# Antibody Fv variants against a DUF3850 domain-containing protein

The binder covered a patch of β-strands and adjoining loops on a DUF3850 domain-containing protein, where aromatic and aliphatic side chains lay among polar and charged ones. All structures and binding effects described here were computed, and none was measured experimentally.

Target sequence: MEHFLKIQPQYFEEVRNGNKSFEIRKNDRDFKVGDTLYLQEYNPLAQEYTGEVVKREITYITNYAQQENYIVMAIV

Starting Fv: VH: QVQLQESGAGLVKPSETLSLTCGVAGGSVRAHLWSWIRQPPGKGLEWIGEILGDIYDSYNPSLKSRVTISVDTSKSQFSLKLSSVTAADTAVYYCARVEYDYYDSHYFAYWGQGTLVTVSS VL: DIQMTQSPSILSASVGDRVTITCRASQSIKLYVAWYQQKPGKAPTLVIYDTNKLHSGVPSRFSGTESGTEFTLTISSLQPDDFATYYCQQHSNSVYTFGQGTKLEIK

Predicted structure:
């Protein structure tokens, strides 16, 4: 399944360059291993997408040691 | 505010390719998910397909073998090609911007005015 | 894909009436439904998104609800501007489907 997510510019850069290989999100969607994430760079102050996007696949999900309803997703 | 405008030939011969463009003003064509939707005269709406830049597309399964959607960022446009047309492809064609929220809910808040394409000998 | 069966196809009503239009999903999965209004010769306009959220500028007499696989658009007191054709729409598994439409006509 495909998910389209907003990501702030400072985190987008770290995902794009390979330094950040995970996402922590509230699991109010049906995220599953094998799903595709389209992470769209979004400036919340300007309320605009920048036009940059990266595609990642979820390879592992855990809620260990997270607040209720939060998950950590490994992405590649 | 984003503004969308369809353009292209209003008459297409059977077996040929229907080709339309949507001009996008007031926003980045690369930044958003864009859709084509059609409506045969006097009938309901049918989704054709959608595109995000050069990274993602999805098509109506009933049309997928005949449909191509593409983006031209240099012209701030996206386009539709529908091959091997018949009279059943006569419709008003709309371009639209896909909106989506936190629940992966997708809907259309911005539409072009629509353009009639007639398939006739 | 999920089919959206819309009813009625035609609804005759008078100004001031409370009207309801229903879409039924062909499968029992969680959906978020949008509703559109279309006047002759015009593009559709968004009324409701996320099943029950009012689009900006839409009068509060419009509301959306769901029960099971049924999704309902309600106009609490019909106004002259509300005579139009209405469509529901869902998105699931990368595919969009619309109901076949309900024409709301003056009685």
């Amino acid at each position: 399944m495909e998910h389209f997510l907003k990501i702030q510019p400072q985190y987008f850069e770290e995902v794009r360059n390979g330094n950040k290989s995970f996402e922590i999100r509230k699991n109010d969607r049906d995220f599953k291993v094998g799903d595709t994430l389209y992470l769209q760079e979004y400036n919340p102050l300007a309320q605009e997408y920048t036009g940059e996007v990266v595609k990642r696949e979820i390879t592992y999900i855990t809620n260990y040691a997270q607040q209720e309803n939060y998950i950590v997703m490994a992405i590649v | 505010q984003v503004q969308l405008q369809e353009s292209g030939a209003g008459l297409v011969k059977p077996s040929e390719t229907l080709s339309l463009t949507c001009g996008v003003a007031g926003g980045s064509v690369r930044a958003h998910l864009w859709s084509w939707i059609r409506q045969p005269p006097g009938k309901g709406l049918e989704w054709i397909g959608e595109i995000l830049g050069d990274i993602y597309d999805s098509y109506n399964p009933s049309l997928k073998s005949r449909v191509t959607i593409s983006v031209d960022t240099s012209k701030s446009q996206f386009s539709l090609k529908l091959s091997s047309v018949t009279a059943a492809d006569t419709a008003v064609y709309y371009c639209a911007r896909v909106e989506y929220d936190y629940y992966d809910s997708h809907y259309f808040a911005y539409w072009g005015q629509g353009t009639l394409v007639t398939v006739s000998s | 894909d999920i089919q959206m069966t819309q009813s009625p196809s035609i609804l005759s009503a008078s100004v001031g009436d409370r009207v309801t239009i229903t879409c039924r999903a062909s499968q029992s999965i969680k959906l978020y439904v949008a509703w559109y209004q279309q006047k002759p010769g015009k593009a559709p306009t968004l009324v409701i998104y996320d099943t029950n959220k009012l689009h900006s500028g839409v009068p509060s007499r419009f509301s959306g609800t769901e029960s099971g696989t049924e999704f309902t658009l309600t106009i609490s007191s019909l106004q002259p501007d509300d005579f139009a054709t209405y469509y529901c729409q869902q998105h699931s598994n990368s595919v969009y489907t619309f109901g076949q439409g309900t024409k709301l006509e003056i009685k």

Binder residues carry the prefix H: or L: for the heavy or light chain, and target residues have none. Numbering is sequential along each chain and follows no antibody scheme. Each variant was compared with the parent sequence, meaning the best design at that point.

In the starting model, CDR-H1 lay against Y49 and Q40, CDR-H2 covered Y38, V53 and K55, and CDR-H3 reached D28 and R29. All three loops touched F4, while L:S94 hydrogen-bonded to E2.

## CDR-H2 and the tip of CDR-H3

H:L52I was predicted to bind worse. The leucine had rested against F4, whereas the isoleucine variant could not be placed reliably on the target. Branching closer to the backbone may fit this site poorly, although no dependable structure supported that inference.

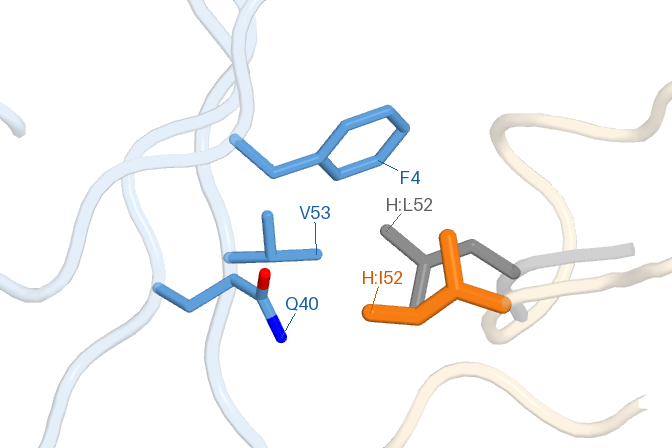
H:L52I is shown with target F4, Q40 and V53, with the old side chain gray, the new one orange and target residues blue. Each close-up shows one of several predicted models, with close polar atoms joined by dashes; the discussion ignores those that don't recur across predictions.

H:S58N + H:Y103H ranked far better and became the parent sequence. Neither serine nor asparagine at H:58 held a steady target contact. H:Y103 had only grazed D28 and R29, whereas histidine settled against D28, and H:L52 gained contact with Q40 and V53. A smaller polar ring may suit the acidic D28, but the effects of the two changes could not be separated.

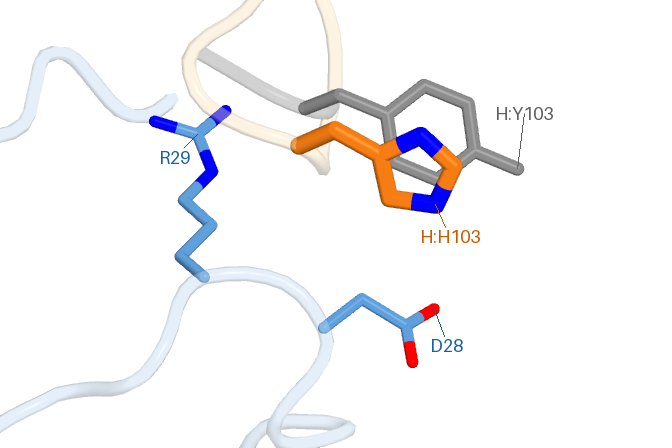
H:Y103H is shown beside target D28 and R29.

H:Y102D was computed to be favorable and was carried forward. Tyrosine had lain against D28 and made a backbone hydrogen bond to R29. Aspartate kept neither interaction and put a negative charge near D28, while H:E50 came close to the similarly charged E2. These contacts did not explain the improvement.

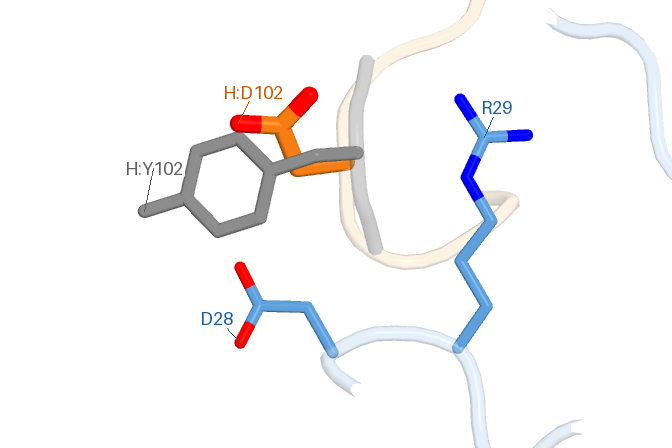
H:Y102D is shown with target D28 and R29.

H:N58G was expected to reduce affinity. Asparagine had only brushed E2, and glycine made no steady contact. The hydrogen bond from H:Y56 to E2, present in the parent sequence, also disappeared, suggesting that a more flexible backbone could unsettle neighboring residues.

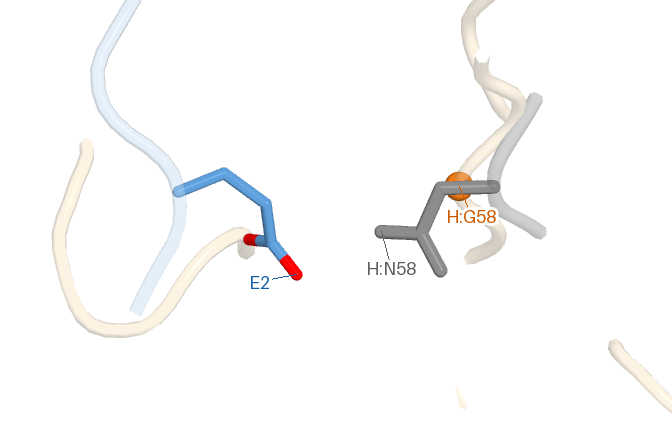
H:N58G is shown near target E2.

## The Y49–V53 segment and the D28–R29 loop

H:A31P ranked far worse. Like alanine, proline touched Y49 and made a backbone hydrogen bond to Q40, although H:L52 lost contact with V53. The local contacts did not account for so large a penalty; the proline ring may have crowded the site or strained CDR-H1.

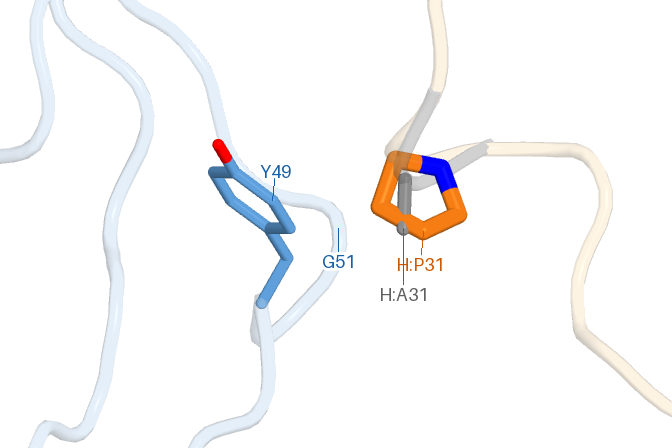
H:A31P is shown with target Y49 and G51.

H:D102N was predicted to be neutral, so aspartate was retained. The amide removed the like-charge pairing with D28, and the backbone hydrogen bond to R29 returned. Since aspartate and asparagine ranked alike, their small size and polarity may have mattered more than charge.

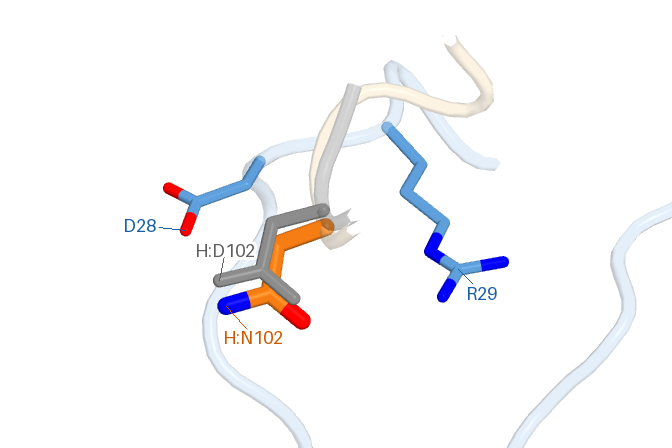
H:D102N is shown beside target D28 and R29.

H:G53Q was predicted to bind better and entered the parent sequence. Glycine had offered no steady contact, whereas glutamine hydrogen-bonded to the G51 backbone and lay against V53, which H:L52 no longer touched. Glutamine plausibly suited this edge because its methylene groups can cover a nonpolar surface while its amide reaches exposed backbone.

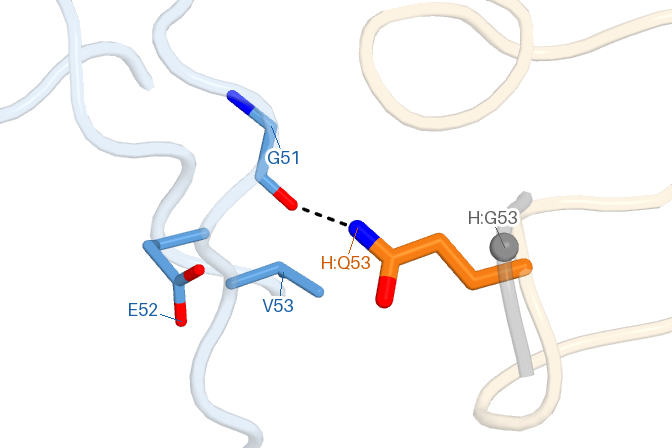
H:G53Q is shown with target G51, E52 and V53.

## The aromatic surfaces of F4 and Y49

H:A31L + H:H106W was computed to be strongly unfavorable. Leucine touched T50 as well as Y49 but lost the backbone hydrogen bond to Q40. Tryptophan stayed against F4, as histidine had. Elsewhere, H:R30 gained a salt bridge to E52 and H:Y56 lost its bond to E2. Either larger side chain could have shifted the interface.

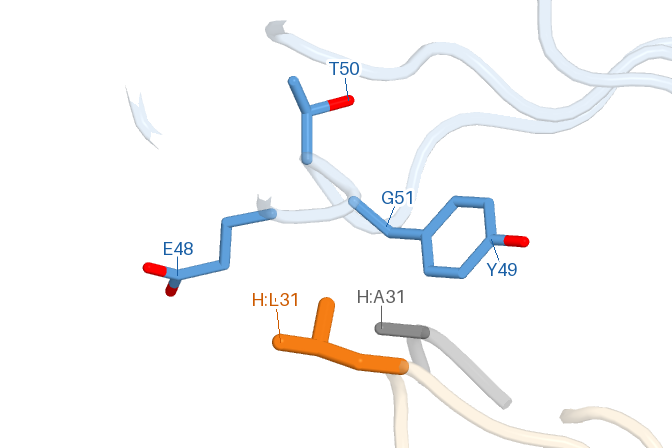
H:A31L is shown with target E48, Y49, T50 and G51.

H:H106G was expected to reduce affinity greatly. Removing the ring ended this residue's contact with F4, and the hydrogen bonds from H:Y56 to E2 and from the H:D101 backbone to R29 were also lost. A salt bridge gained between H:R30 and E52 did not compensate. Histidine probably both covered F4 and helped hold CDR-H3 in place.

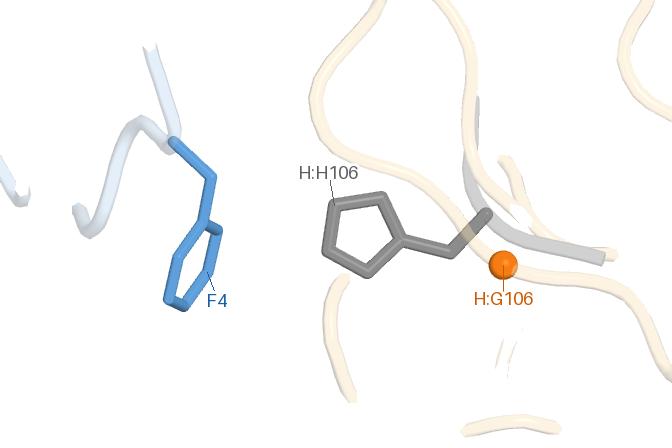
H:H106G is shown beside target F4.

H:H32F + L:S94G ranked worse. Phenylalanine preserved the contact with Y49, but glycine gave up serine's hydrogen bond to E2. H:Y56 also lost its bond to E2, while H:Y100 gained one to Y49. Poorer hydrogen bonding to the E2 carboxylate was a possible cause, though neither change was tested alone.

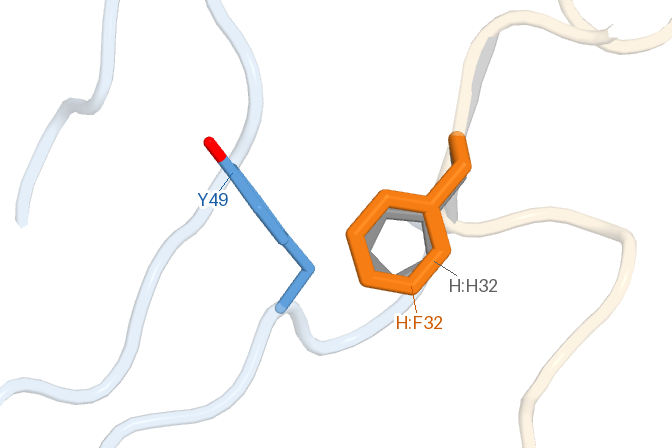
H:H32F is shown against target Y49.

## R29 and the N-terminal strand

H:D104Y was predicted to be deleterious. Aspartate had formed a salt bridge with R29 and a hydrogen bond to the target's histidine H3. Tyrosine still touched both residues but made neither polar interaction, suggesting that bulk could not replace a carboxylate beside the arginine.

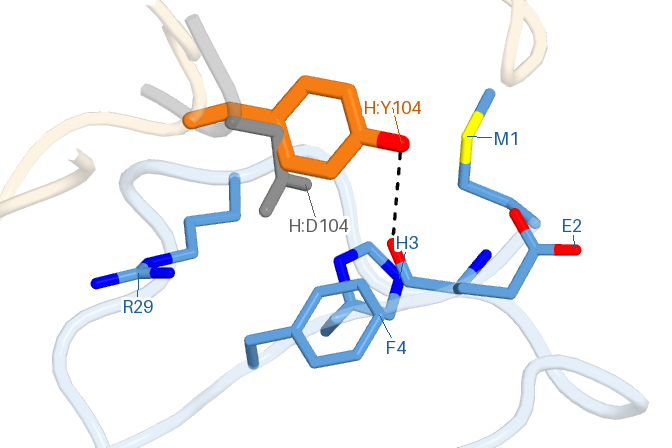
H:D104Y is shown with target M1, E2, H3, F4 and R29.

H:D104A + H:H106Q was predicted to bind far worse. Alanine lost the bonds to H3 and R29 and scarcely reached the arginine, while glutamine kept only a glancing contact with F4. Both losses may have contributed, consistent with the earlier single changes at these positions.

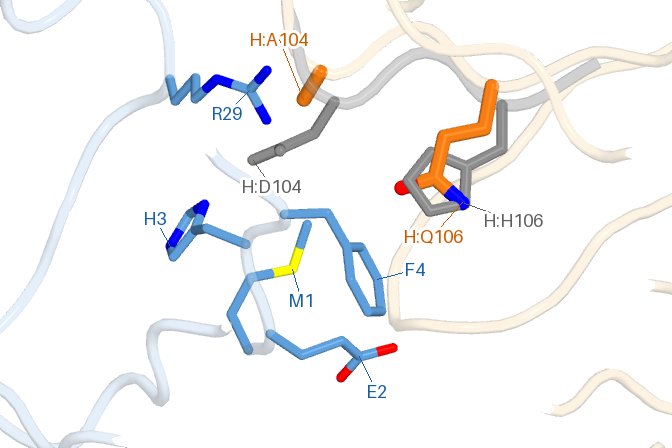
H:D104A + H:H106Q is shown with target M1, E2, H3, F4 and R29.

H:Y56F ranked about the same as the parent sequence and was not adopted. Phenylalanine lost the hydrogen bond to E2 but still lay against E2, F4 and Y38. The ring therefore appeared to matter more than the hydroxyl, and loss of this bond alone was unlikely to explain the earlier penalties.

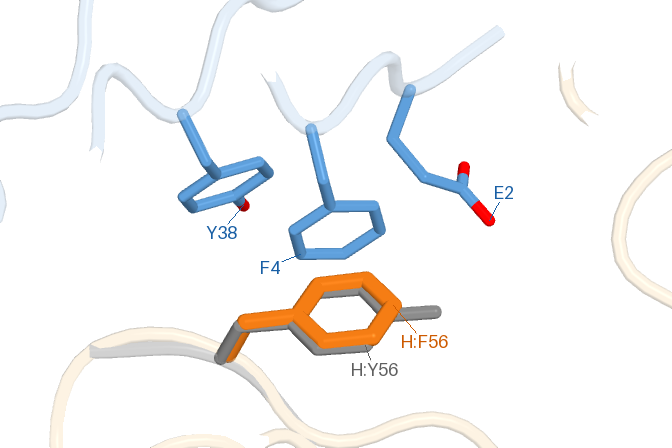
H:Y56F is shown among target E2, F4 and Y38.

## The surface around Q40

H:A31F was predicted to be strongly deleterious. Phenylalanine kept the backbone bond to Q40 and extended its contacts from Y49 to T50 and G51. H:R30 also engaged G51 and E52, while H:Y56 lost its bond to E2. The added contact brought no benefit, and together with the proline and leucine variants this suggested room for only a small side chain.

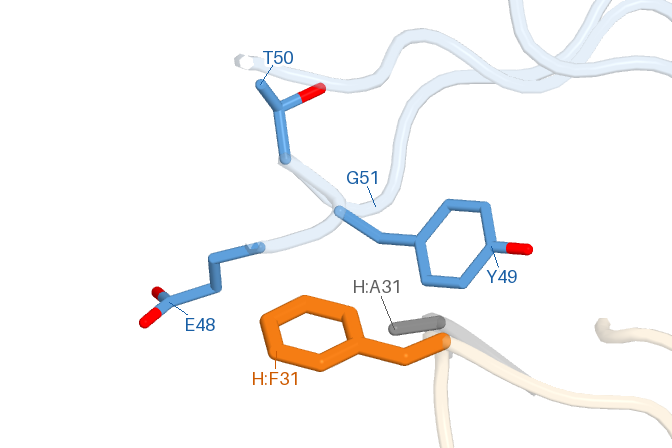
H:A31F is shown with target E48, Y49, T50 and G51.

H:L52A ranked far worse. Leucine had contacted F4, but the alanine variant yielded no reliable binding geometry. With both a shorter side chain and an isomer disfavored, the site appeared to need leucine's particular reach and shape.

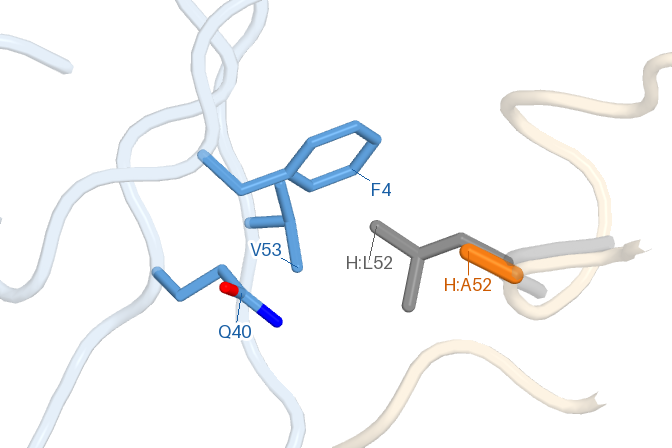
H:L52A is shown with target F4, Q40 and V53.

H:Q53I + H:Y100E was computed to be highly unfavorable. Isoleucine lost glutamine's contacts with G51 and V53, although H:L52 regained V53. Glutamate still touched F4 but hydrogen-bonded to Y49 instead of Q40, and the H:A31 backbone bond to Q40 disappeared too. Lost hydrogen bonds and a charge beside the nonpolar F4 were plausible causes, but the penalty could not be assigned to either change.

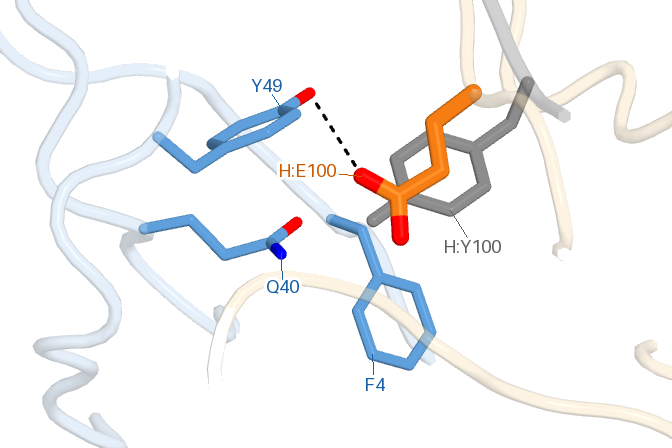
H:Y100E is shown with target F4, Q40 and Y49.

## The whole interface

The best design combined H:G53Q + H:S58N + H:Y102D + H:Y103H. It ranked far better than the starting Fv, and its interface was predicted with confidence.

Final Fv: VH: QVQLQESGAGLVKPSETLSLTCGVAGGSVRAHLWSWIRQPPGKGLEWIGEILQDIYDNYNPSLKSRVTISVDTSKSQFSLKLSSVTAADTAVYYCARVEYDDHDSHYFAYWGQGTLVTVSS VL: DIQMTQSPSILSASVGDRVTITCRASQSIKLYVAWYQQKPGKAPTLVIYDTNKLHSGVPSRFSGTESGTEFTLTISSLQPDDFATYYCQQHSNSVYTFGQGTKLEIK

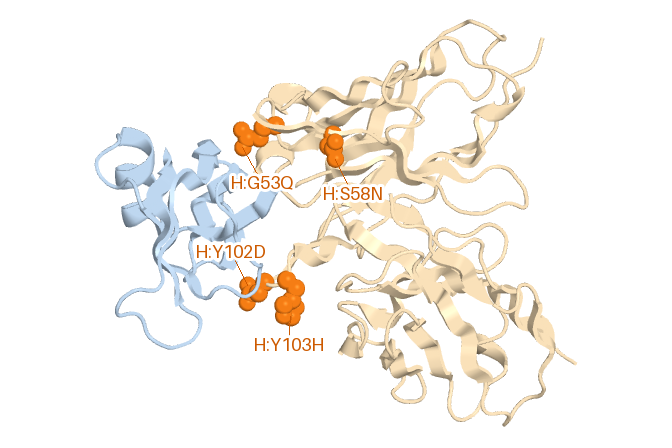
The final complex is shown with the target pale blue, the binder pale orange and side chains that differ from the start as orange spheres.

The predictions favored a binder that surrounded F4 with leucines and rings, supplied by H:L33, H:L52, H:Y56, H:Y100 and H:H106, with phenylalanine serving about equally at H:56. Around this center, they favored a small residue at H:31 beside Y49, a carboxylate at H:104 for R29 and H3, and glutamine at H:53 to reach the G51 backbone. Aspartate or asparagine suited H:102. Support for H:N58 and H:H103 over the starting residues, and for keeping H:H32, H:Y100 and L:S94, came only from paired changes.

The predictions argued against proline or bulk at H:31, a shortened or differently branched side chain at H:52, glycine at H:58 or H:106, and loss of the negative charge at H:104.